# Shaping a nanobody against a ParE toxin

The starting design is a 113-residue nanobody that sits against the edge of a β-sheet in its target, the ParE toxin of a type II parDE toxin-antitoxin system from Azospirillaceae. All structures and binding effects described here are computed estimates, and only experiments could confirm them.

Target sequence: MYAIFIRSEALTDMKEARDWYDSQSIGLGDRFYEALTLAFARIAETPYIFPTVQGDIHRALIRRYPYALFFEIDGQNIYILACAHTRRDPRHRPH

Starting nanobody: QVQLQESGGGLVQPGGSLRLSCAASGTIPRNSYLGWYRQAPGKERELVASIISDGLRIYAESVEGRFTISRDNVKNTLYLQMNSLKPEDTAMYYCRDVSRNSWGQGTQVTVSS

Here is the predicted structure of the unmutated complex.
Amino acid sequence: MYAIFIRSEALTDMKEARDWYDSQSIGLGDRFYEALTLAFARIAETPYIFPTVQGDIHRALIRRYPYALFFEIDGQNIYILACAHTRRDPRHRPH
Amino acid sequence: QVQLQESGGGLVQPGGSLRLSCAASGTIPRNSYLGWYRQAPGKERELVASIISDGLRIYAESVEGRFTISRDNVKNTLYLQMNSLKPEDTAMYYCRDVSRNSWGQGTQVTVSS
């Protein structure tokens, strides 16, 4: 079973997205975090099914939200590098 | 609704260890999403670790190699083993059942000489 480690930059990305959704409607940020949790589970189950976008960095789309997770795999560890808006981030934000 | 109660916090020196426990008042389903969060003074609550469906463990990278989340389905208890503690780990630690959006009352961890 894979373990997931979230880089501090990705935690910041996720908090910023959550805060933005909360500003649109009370509770919507929590729903965004629920969608993140489901994405983490899919990534951990079959991480290599998600396409690479640069080198060994994989991208997983978050269902129902215009955000993507960027991650790399090291043995049984998955490192979440970024969480970026798909329309506003054409550069593939692993760093 | 299941009630959550944290314990095991305290004052510890840098490099020390603590084990936090979170007892539930009823049975926690095996597919529950459980986690530990912390809040330092002047900061928002942040994820420390979570465990999904008995298997997937998720950590903030800042605690990698130092903290371990686990659960005991017989005792209905969630644990956080904290090793190599640093002053930056000082915070109120909360147990959460994310699936039910339930929080415990918190247990204080203070890392100071």
């Amino acid at each position: 079973m894979y373990a997931i480690f979230i880089r501090s930059e990705a935690l910041t990305d996720m908090k910023e997205a959550r805060d933005w959704y909360d500003s649109q409607s009370i509770g919507l940020g929590d729903r965004f975090y629920e969608a993140l949790t489901l994405a983490f589970a899919r990534i951990a189950e079959t991480p290599y099914i998600f396409p690479t976008v640069q080198g060994d960095i994989h991208r997983a789309l978050i269902r129902r939200y215009p955000y993507a997770l960027f991650f790399e795999i090291d043995g049984q560890n998955i490192y979440i590098l970024a969480c970026a808006h798909t329309r506003r981030d054409p550069r593939h934000r692993p760093h | 609704q299941v009630q959550l109660q944290e314990s095991g916090g305290g004052l510890v020196q840098p490099g020390g260890s603590l084990r936090l426990s979170c007892a539930a008042s009823g049975t926690i389903p095996r597919n529950s999403y459980l986690g530990w969060y912390r809040q330092a003074p002047g900061k928002e609550r942040e994820l420390v670790a979570s465990i999904i469906s008995d298997g997937l463990r998720i950590y903030a990278e800042s605690v990698e190699g130092r903290f371990t989340i686990s659960r005991d389905n017989v005792k209905n208890t969630l644990y956080l083993q904290m090793n190599s503690l640093k002053p930056e780990d000082t915070a109120m630690y909360y147990c959460r059942d994310v699936s039910r959006n339930s929080w415990g009352q918190g247990t204080q961890v203070t890392v100071s000489s």

Residues are numbered sequentially along each chain, not by an antibody scheme. The nanobody's CDR2 runs alongside the target's first strand, with backbone hydrogen bonds from R57 to target I4, from Y59 to target I4 and I6, and from framework residue E61 to target I6. Nanobody L56 and I58 cover a hydrophobic patch formed by target strand residues I4 and I6 and helix residues F40, A41 and A44. Nanobody Y33 and I52 rest against target T37, on the same helix.

Around the edges, nanobody E44 and E61 form salt bridges with target K15 and R7, respectively, and nanobody E64 hydrogen bonds to target Y79. Each round alters the current lead, initially this design, and is compared with it.

## Round 1: S99T

S99T is predicted to leave binding about the same. This CDR3 position makes no lasting contact with the target as either serine or threonine, so the added methyl group has nothing there to engage. The starting design remains the current lead.

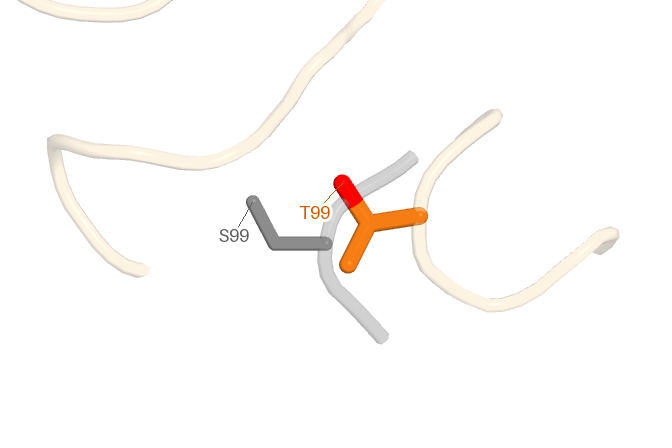
S99T has no target residue near enough to draw; in all close-ups the old side chain is gray, the new one orange and target residues blue. Throughout, dashed lines are the polar contacts of just the one model drawn; a bond that most other predictions lack is treated as absent in the text.

## Round 2: I58F

With I58F, predicted binding weakens sharply. The CDR2 isoleucine nestles among target I4, I6 and F40, whereas the phenylalanine variant cannot be placed reliably on the target. Both residues are hydrophobic, so the likely problem is shape: a broad, rigid ring may not fit between strand and helix. I58 stays.

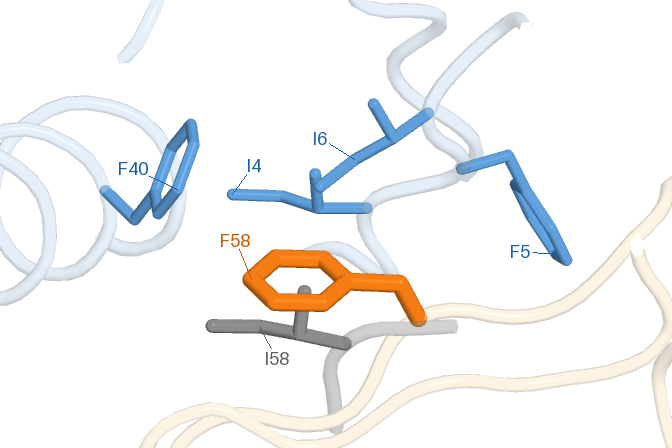
I58F is shown with target I4, F5, I6 and F40.

## Round 3: R57V + Y59I

The pair R57V + Y59I is predicted to weaken binding greatly, and is dropped. Both positions belong to the CDR2 segment that hydrogen bonds to the target strand, and Y59 also lies against target F5. No dependable binding arrangement emerges for the variant. Valine and isoleucine generally suit β-strands, but that tendency does not guarantee a fit here, and the loss cannot be assigned to either change alone.

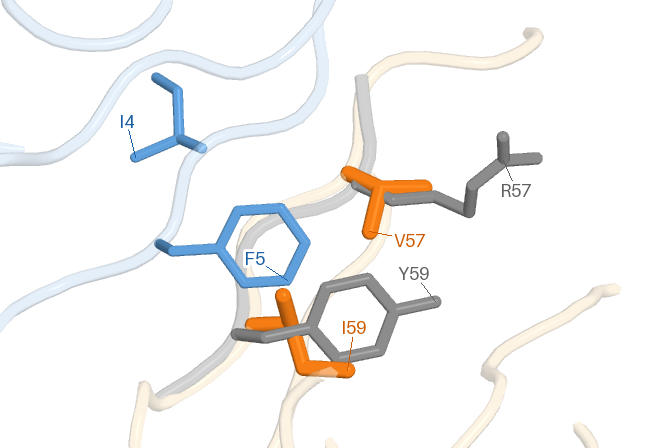
R57V and Y59I are overlaid on the earlier design's pose, beside target I4 and F5.

## Round 4: Y33I + R57T

A large drop in predicted binding follows Y33I + R57T. In CDR1, isoleucine keeps the tyrosine's contact with target T37. In CDR2, however, T57 only grazes target A3 and I4, without the backbone hydrogen bond that R57 made, and neighboring L56 loses target I4. The strand pairing appears to loosen, though this round cannot show which change is responsible. The pair is set aside.

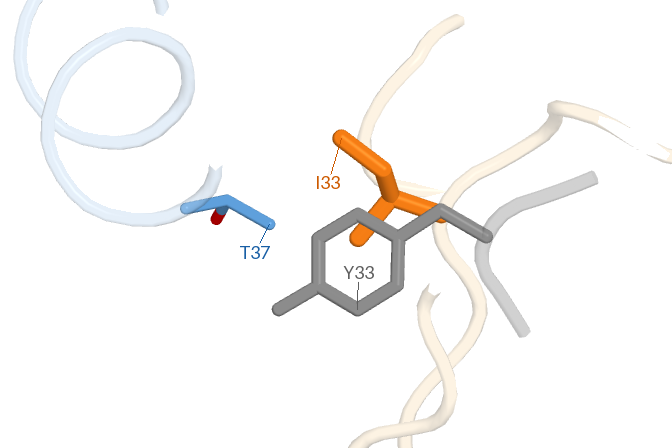
Y33I is shown beside target T37.

## Round 5: Y59A

Y59A has no appreciable effect on predicted binding. Alanine retains the backbone hydrogen bonds to target I4 and I6 and still touches target F5, while nanobody E61 gains a contact with target Y79. This suggests that position 59 contributes mainly through its backbone, with little need for the aromatic ring. Because nothing is gained, the current lead keeps Y59.

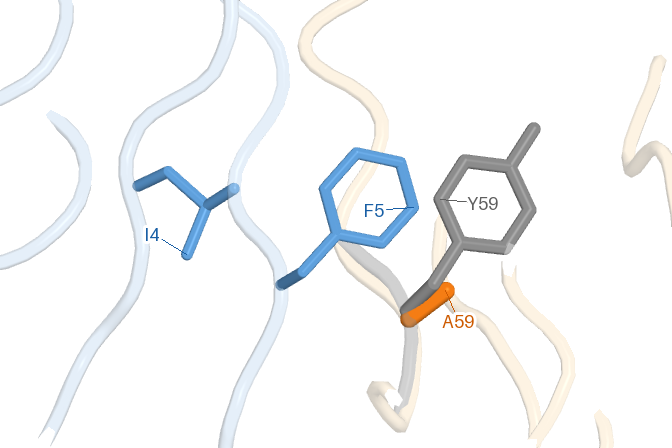
Y59A is shown next to target I4 and F5.

## Round 6: P29I + L56M

Together, P29I + L56M are predicted to weaken binding substantially. Position 29, in CDR1, has no persistent target contact before or after. At position 56, methionine still reaches target F40, A41 and A44 but loses I4, so it no longer spans helix and strand. That is a plausible cause, although removing a proline could also alter CDR1. Neither change is kept.

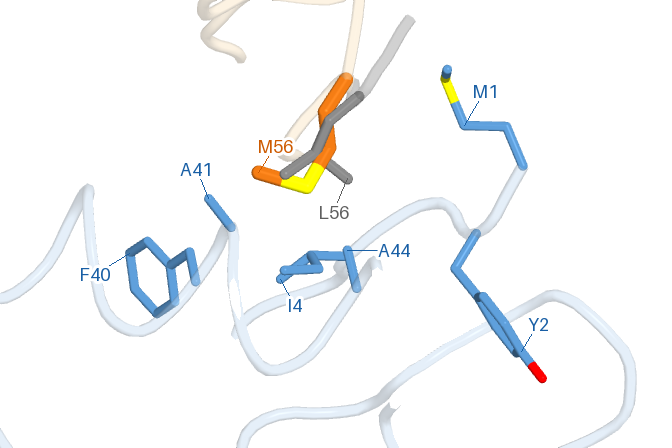
L56M is shown among target M1, Y2, I4, F40, A41 and A44.

## Round 7: Y33L

On its own, Y33L is predicted to weaken binding. Leucine rests against target T37 just as tyrosine does, so the contacts do not explain the decline. Touching the same target residue evidently does not make side chains interchangeable. The current lead is unchanged.

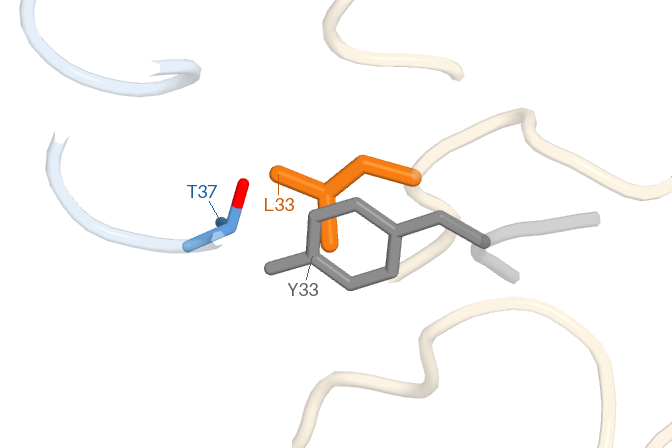
Y33L is shown with target T37.

## Round 8: D54S + R57T

D54S + R57T is predicted to strengthen binding, and this variant becomes the current lead. D54 had no regular target contact, while S54 brushes target M1. T57 preserves the backbone hydrogen bond to target I4, showing that threonine can support the pairing lost in round 4. Nanobody E61 gives up its close packing with target R7.

Removing a charge beside the hydrophobic patch may help, as may threonine's preference for strands. This round alone cannot separate those effects.

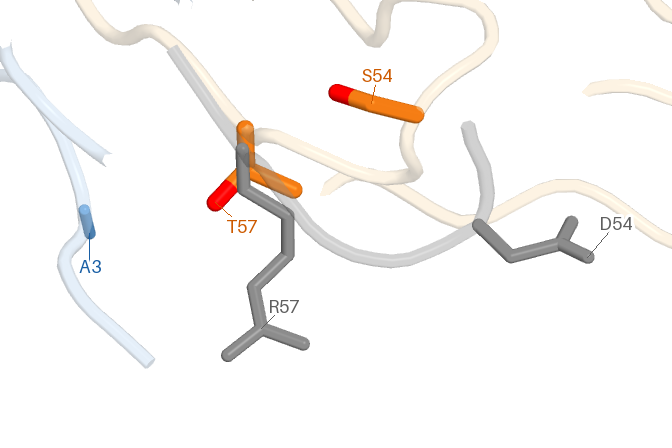
D54S and R57T are shown with target A3.

## Round 9: S99T

Repeated on the new lead, S99T again leaves predicted binding essentially unchanged. Position 99 still has no consistent contact with the target. Elsewhere, nanobody E44 settles against target K15, with no evident benefit. Serine is retained.

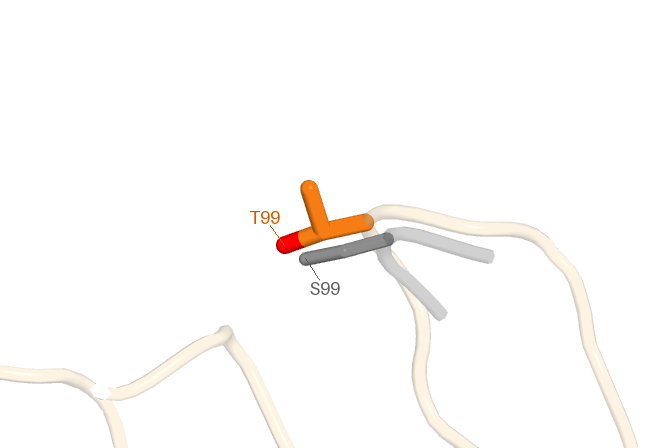
S99T is shown with no target residue close enough to appear.

## Round 10: L56D

Predicted binding falls steeply with L56D. In the current lead, L56 lies against target I4, F40 and A44; with aspartate, no trustworthy model of the complex is obtained. Aspartate probably both removes hydrophobic packing and brings a charge to a surface that cannot replace its interactions with water. Leucine stays.

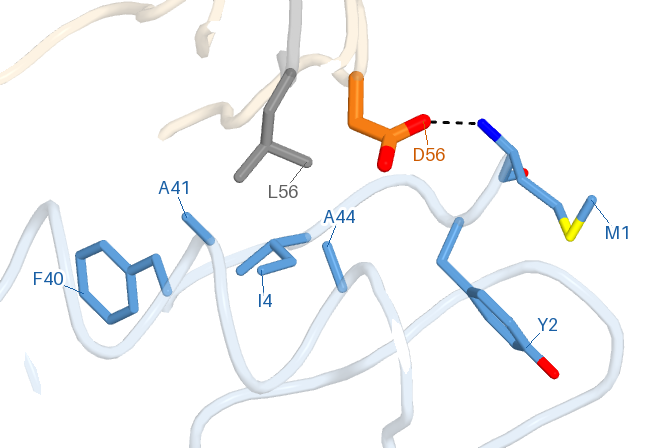
L56D is shown with target M1, Y2, I4, F40, A41 and A44.

## Round 11: I52L

The conservative change I52L is predicted to strengthen binding and is carried forward. Both side chains contact target T37. Elsewhere, nanobody E44 moves against target K15 but also approaches the like-charged target D19, a mixed adjustment. Leucine branches one carbon farther from the backbone than isoleucine and may fit the helix surface better, although the contacts do not establish this.

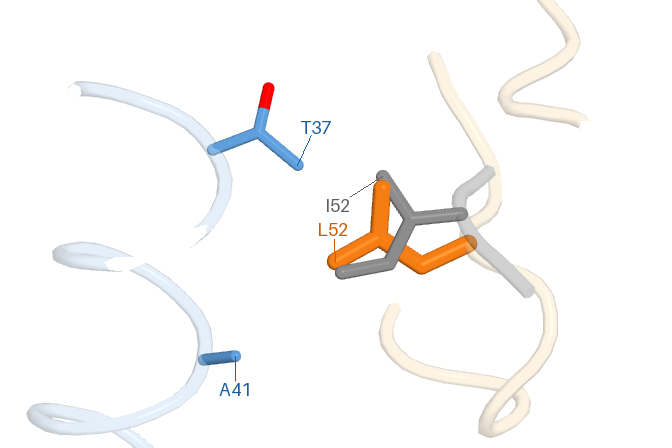
I52L is shown beside target T37 and A41.

## Round 12: L56Y

L56Y is predicted to weaken binding severely. Tyrosine keeps target A44 but trades I4 and F40 for M1 and E45. The larger side chain seems unable to occupy leucine's place and lies toward the rim of the patch, where its new contacts apparently fail to compensate. The change is discarded.

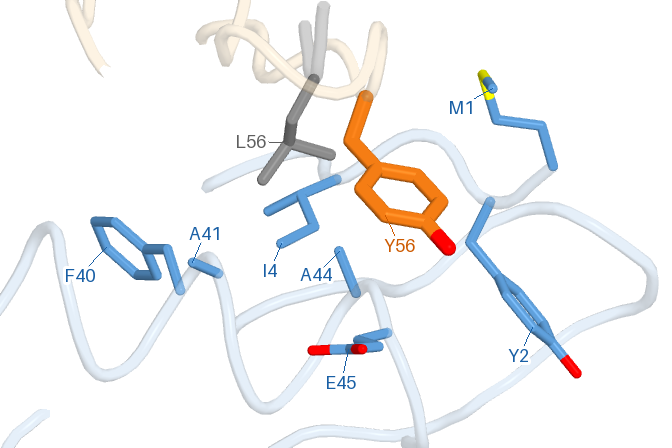
L56Y is shown among target M1, Y2, I4, F40, A41, A44 and E45.

## Round 13: S54D

Restoring the original aspartate through S54D causes a large loss of predicted binding. Serine only skims target M1, and aspartate skims M1 and A41, so the contacts differ little. One possible explanation is the cost of holding a carboxylate near a largely nonpolar surface.

This reversal isolates position 54 and suggests that serine contributed to the gain in round 8, though L52 is now present too. The current lead keeps S54.

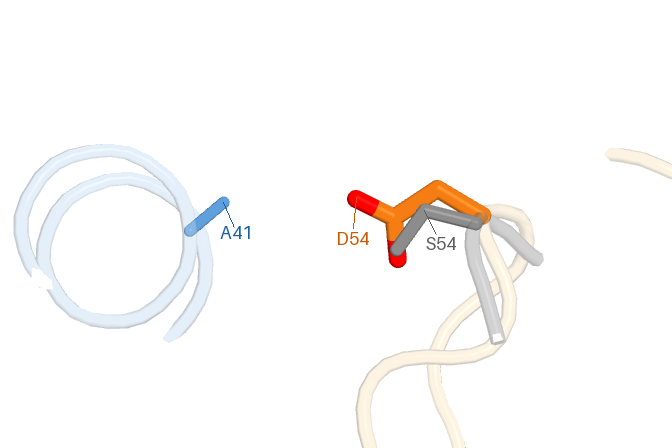
S54D is shown next to target A41.

## Round 14: Y33F + L56Y

The combination Y33F + L56Y is predicted to weaken binding and is not adopted. Y56 again contacts target M1, A44 and E45 while missing I4 and F40. Nanobody F33 keeps target T37 and adds target F40 and the target's own Y33, which nanobody V98 now touches as well.

The loss is smaller than with L56Y alone. Phenylalanine therefore seems to compensate partly in this setting, perhaps by covering some of the surface that leucine vacated.

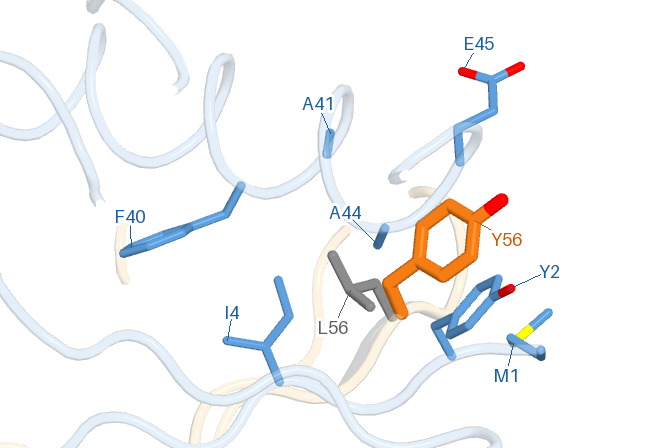
L56Y, one change of the pair, is shown with target M1, Y2, I4, F40, A41, A44 and E45.

## Round 15: Y33F + Y59D

Binding is predicted to weaken with Y33F + Y59D. Here F33 contacts only target T37, without the extra reach seen in round 14. D59 keeps the backbone hydrogen bonds and the contact with target F5. Nanobody E61 gains target Y79, but L56 loses target F40.

A charge beside F5 or the poorer fit of L56 could account for the decline, and neither change is isolated. Both are left behind.

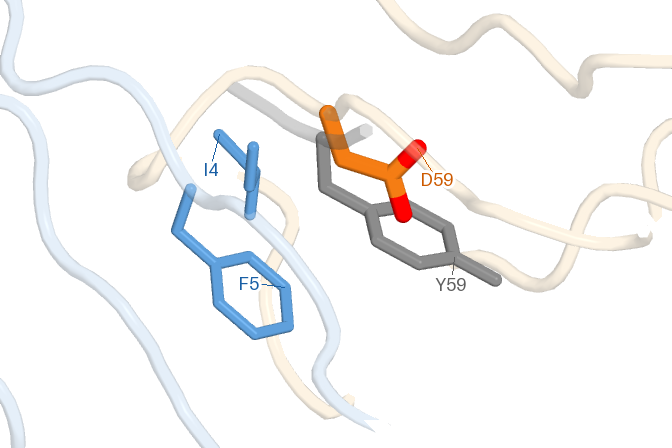
Y59D is shown beside target I4 and F5.

## Round 16: T57Y

T57Y is predicted to weaken binding. The backbone hydrogen bond to target I4 survives and the ring gains no steady contact, so the contacts offer no clear explanation. Threonine may simply support the local strand shape better. It stays in the current lead.

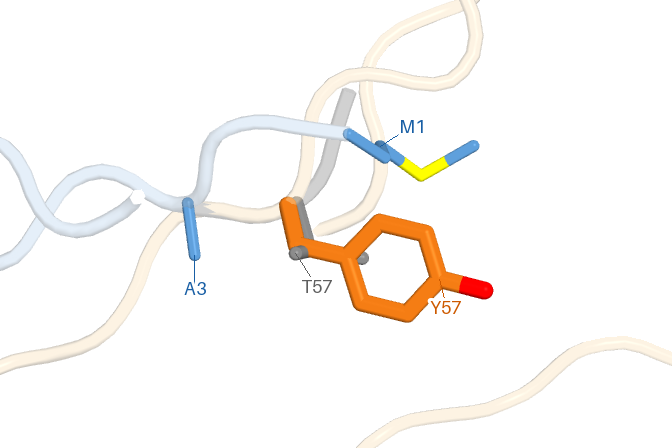
T57Y is shown with target M1 and A3.

## Round 17: L56P

With L56P, the prediction is for weaker binding. Proline touches target M1 and A44 but reaches neither I4 nor F40, and nanobody L52 shifts from target T37 to A41. The short ring probably leaves the patch underfilled and may also reshape CDR2. Like methionine and tyrosine, it fails to reproduce leucine's contact with target I4, and L56 is retained.

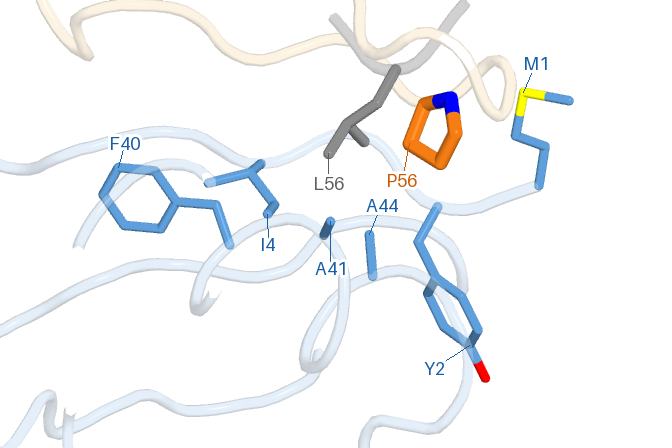
L56P is shown among target M1, Y2, I4, F40, A41 and A44.

## Round 18: Y33N

Y33N is predicted to strengthen binding, making this variant the current lead. Asparagine has only a glancing contact with target T37, where tyrosine sat firmly. Elsewhere, nanobody L47 loses its contact with target L11, and nanobody R96 moves away from the like-charged target R18.

Reduced repulsion may contribute, and a small polar residue may let the nanobody settle more comfortably. That reading would fit the lack of any gain over the lead from variants with isoleucine, leucine or phenylalanine here, but it remains an inference.

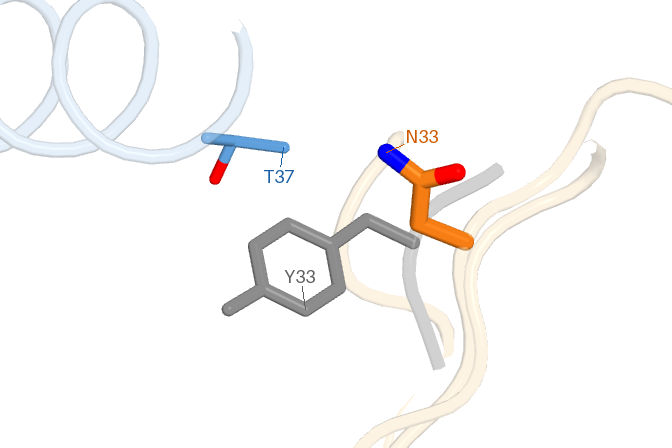
Y33N is shown beside target T37.

## Round 19: Y59P

Y59P is predicted to weaken binding drastically, and is rejected. Y59 hydrogen bonds through its backbone to target I4 and I6, whereas the proline variant finds no reliable position on the target. Proline lacks the amide hydrogen needed to donate such a bond and restricts backbone shape. Since alanine was tolerated, disrupted strand pairing is a likelier cause than loss of the aromatic ring.

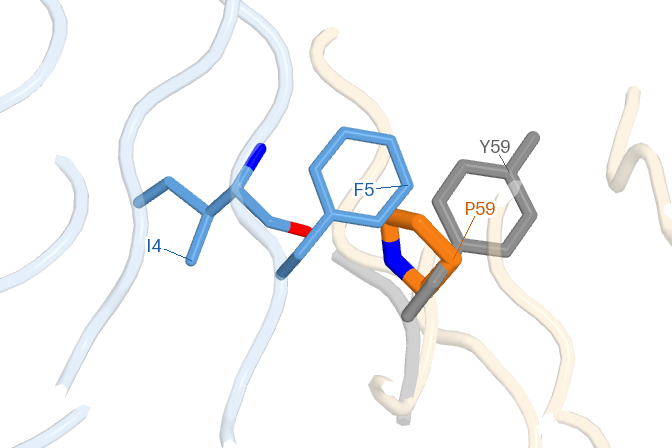
Y59P is overlaid on the earlier design's pose, next to target I4 and F5.

## The final design

The best design overall comes from round 18 and carries Y33N + I52L + D54S + R57T. It is predicted to bind much more strongly than the starting nanobody, and its interface is modelled with confidence.

Final nanobody: QVQLQESGGGLVQPGGSLRLSCAASGTIPRNSNLGWYRQAPGKERELVASILSSGLTIYAESVEGRFTISRDNVKNTLYLQMNSLKPEDTAMYYCRDVSRNSWGQGTQVTVSS

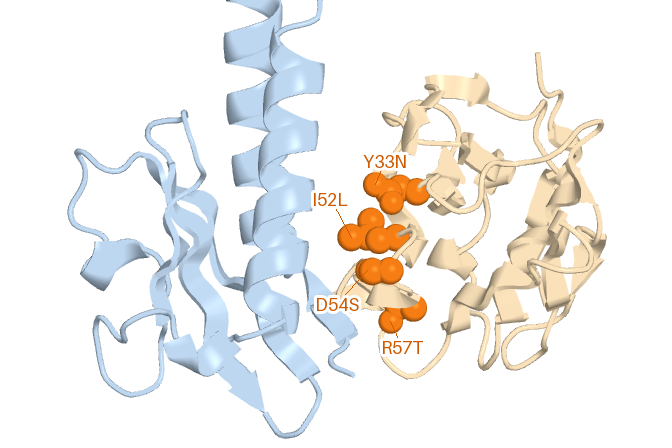
The whole final complex is shown with the target in pale blue, the nanobody in pale orange and the side chains that differ from the start as orange spheres.

## What this target wants from a binder

The predictions favor a binder that pairs with the target's edge strand at I4 and I6, here through the backbones of nanobody residues 57, 59 and 61. Threonine is preferred to tyrosine at 57. Position 59 accepts tyrosine or alanine, while proline should be avoided.

Beside that strand, the models favor closely fitted aliphatic side chains: nanobody L56 against target I4, F40 and A44, and nanobody I58 against target I4, I6 and F40. Aspartate, tyrosine and proline at 56, and phenylalanine at 58, all weaken predicted binding.

Near the target helix, the favored nanobody residues are leucine at 52, neutral serine rather than aspartate at 54, and small, polar asparagine rather than tyrosine or leucine at 33. Swapping serine for threonine at 99, away from the target, offers no predicted gain.

The final model also retains the salt bridges from nanobody E44 and E61 to target K15 and R7, and the hydrogen bond from nanobody E64 to target Y79. These framework positions are never varied, so their individual importance remains untested.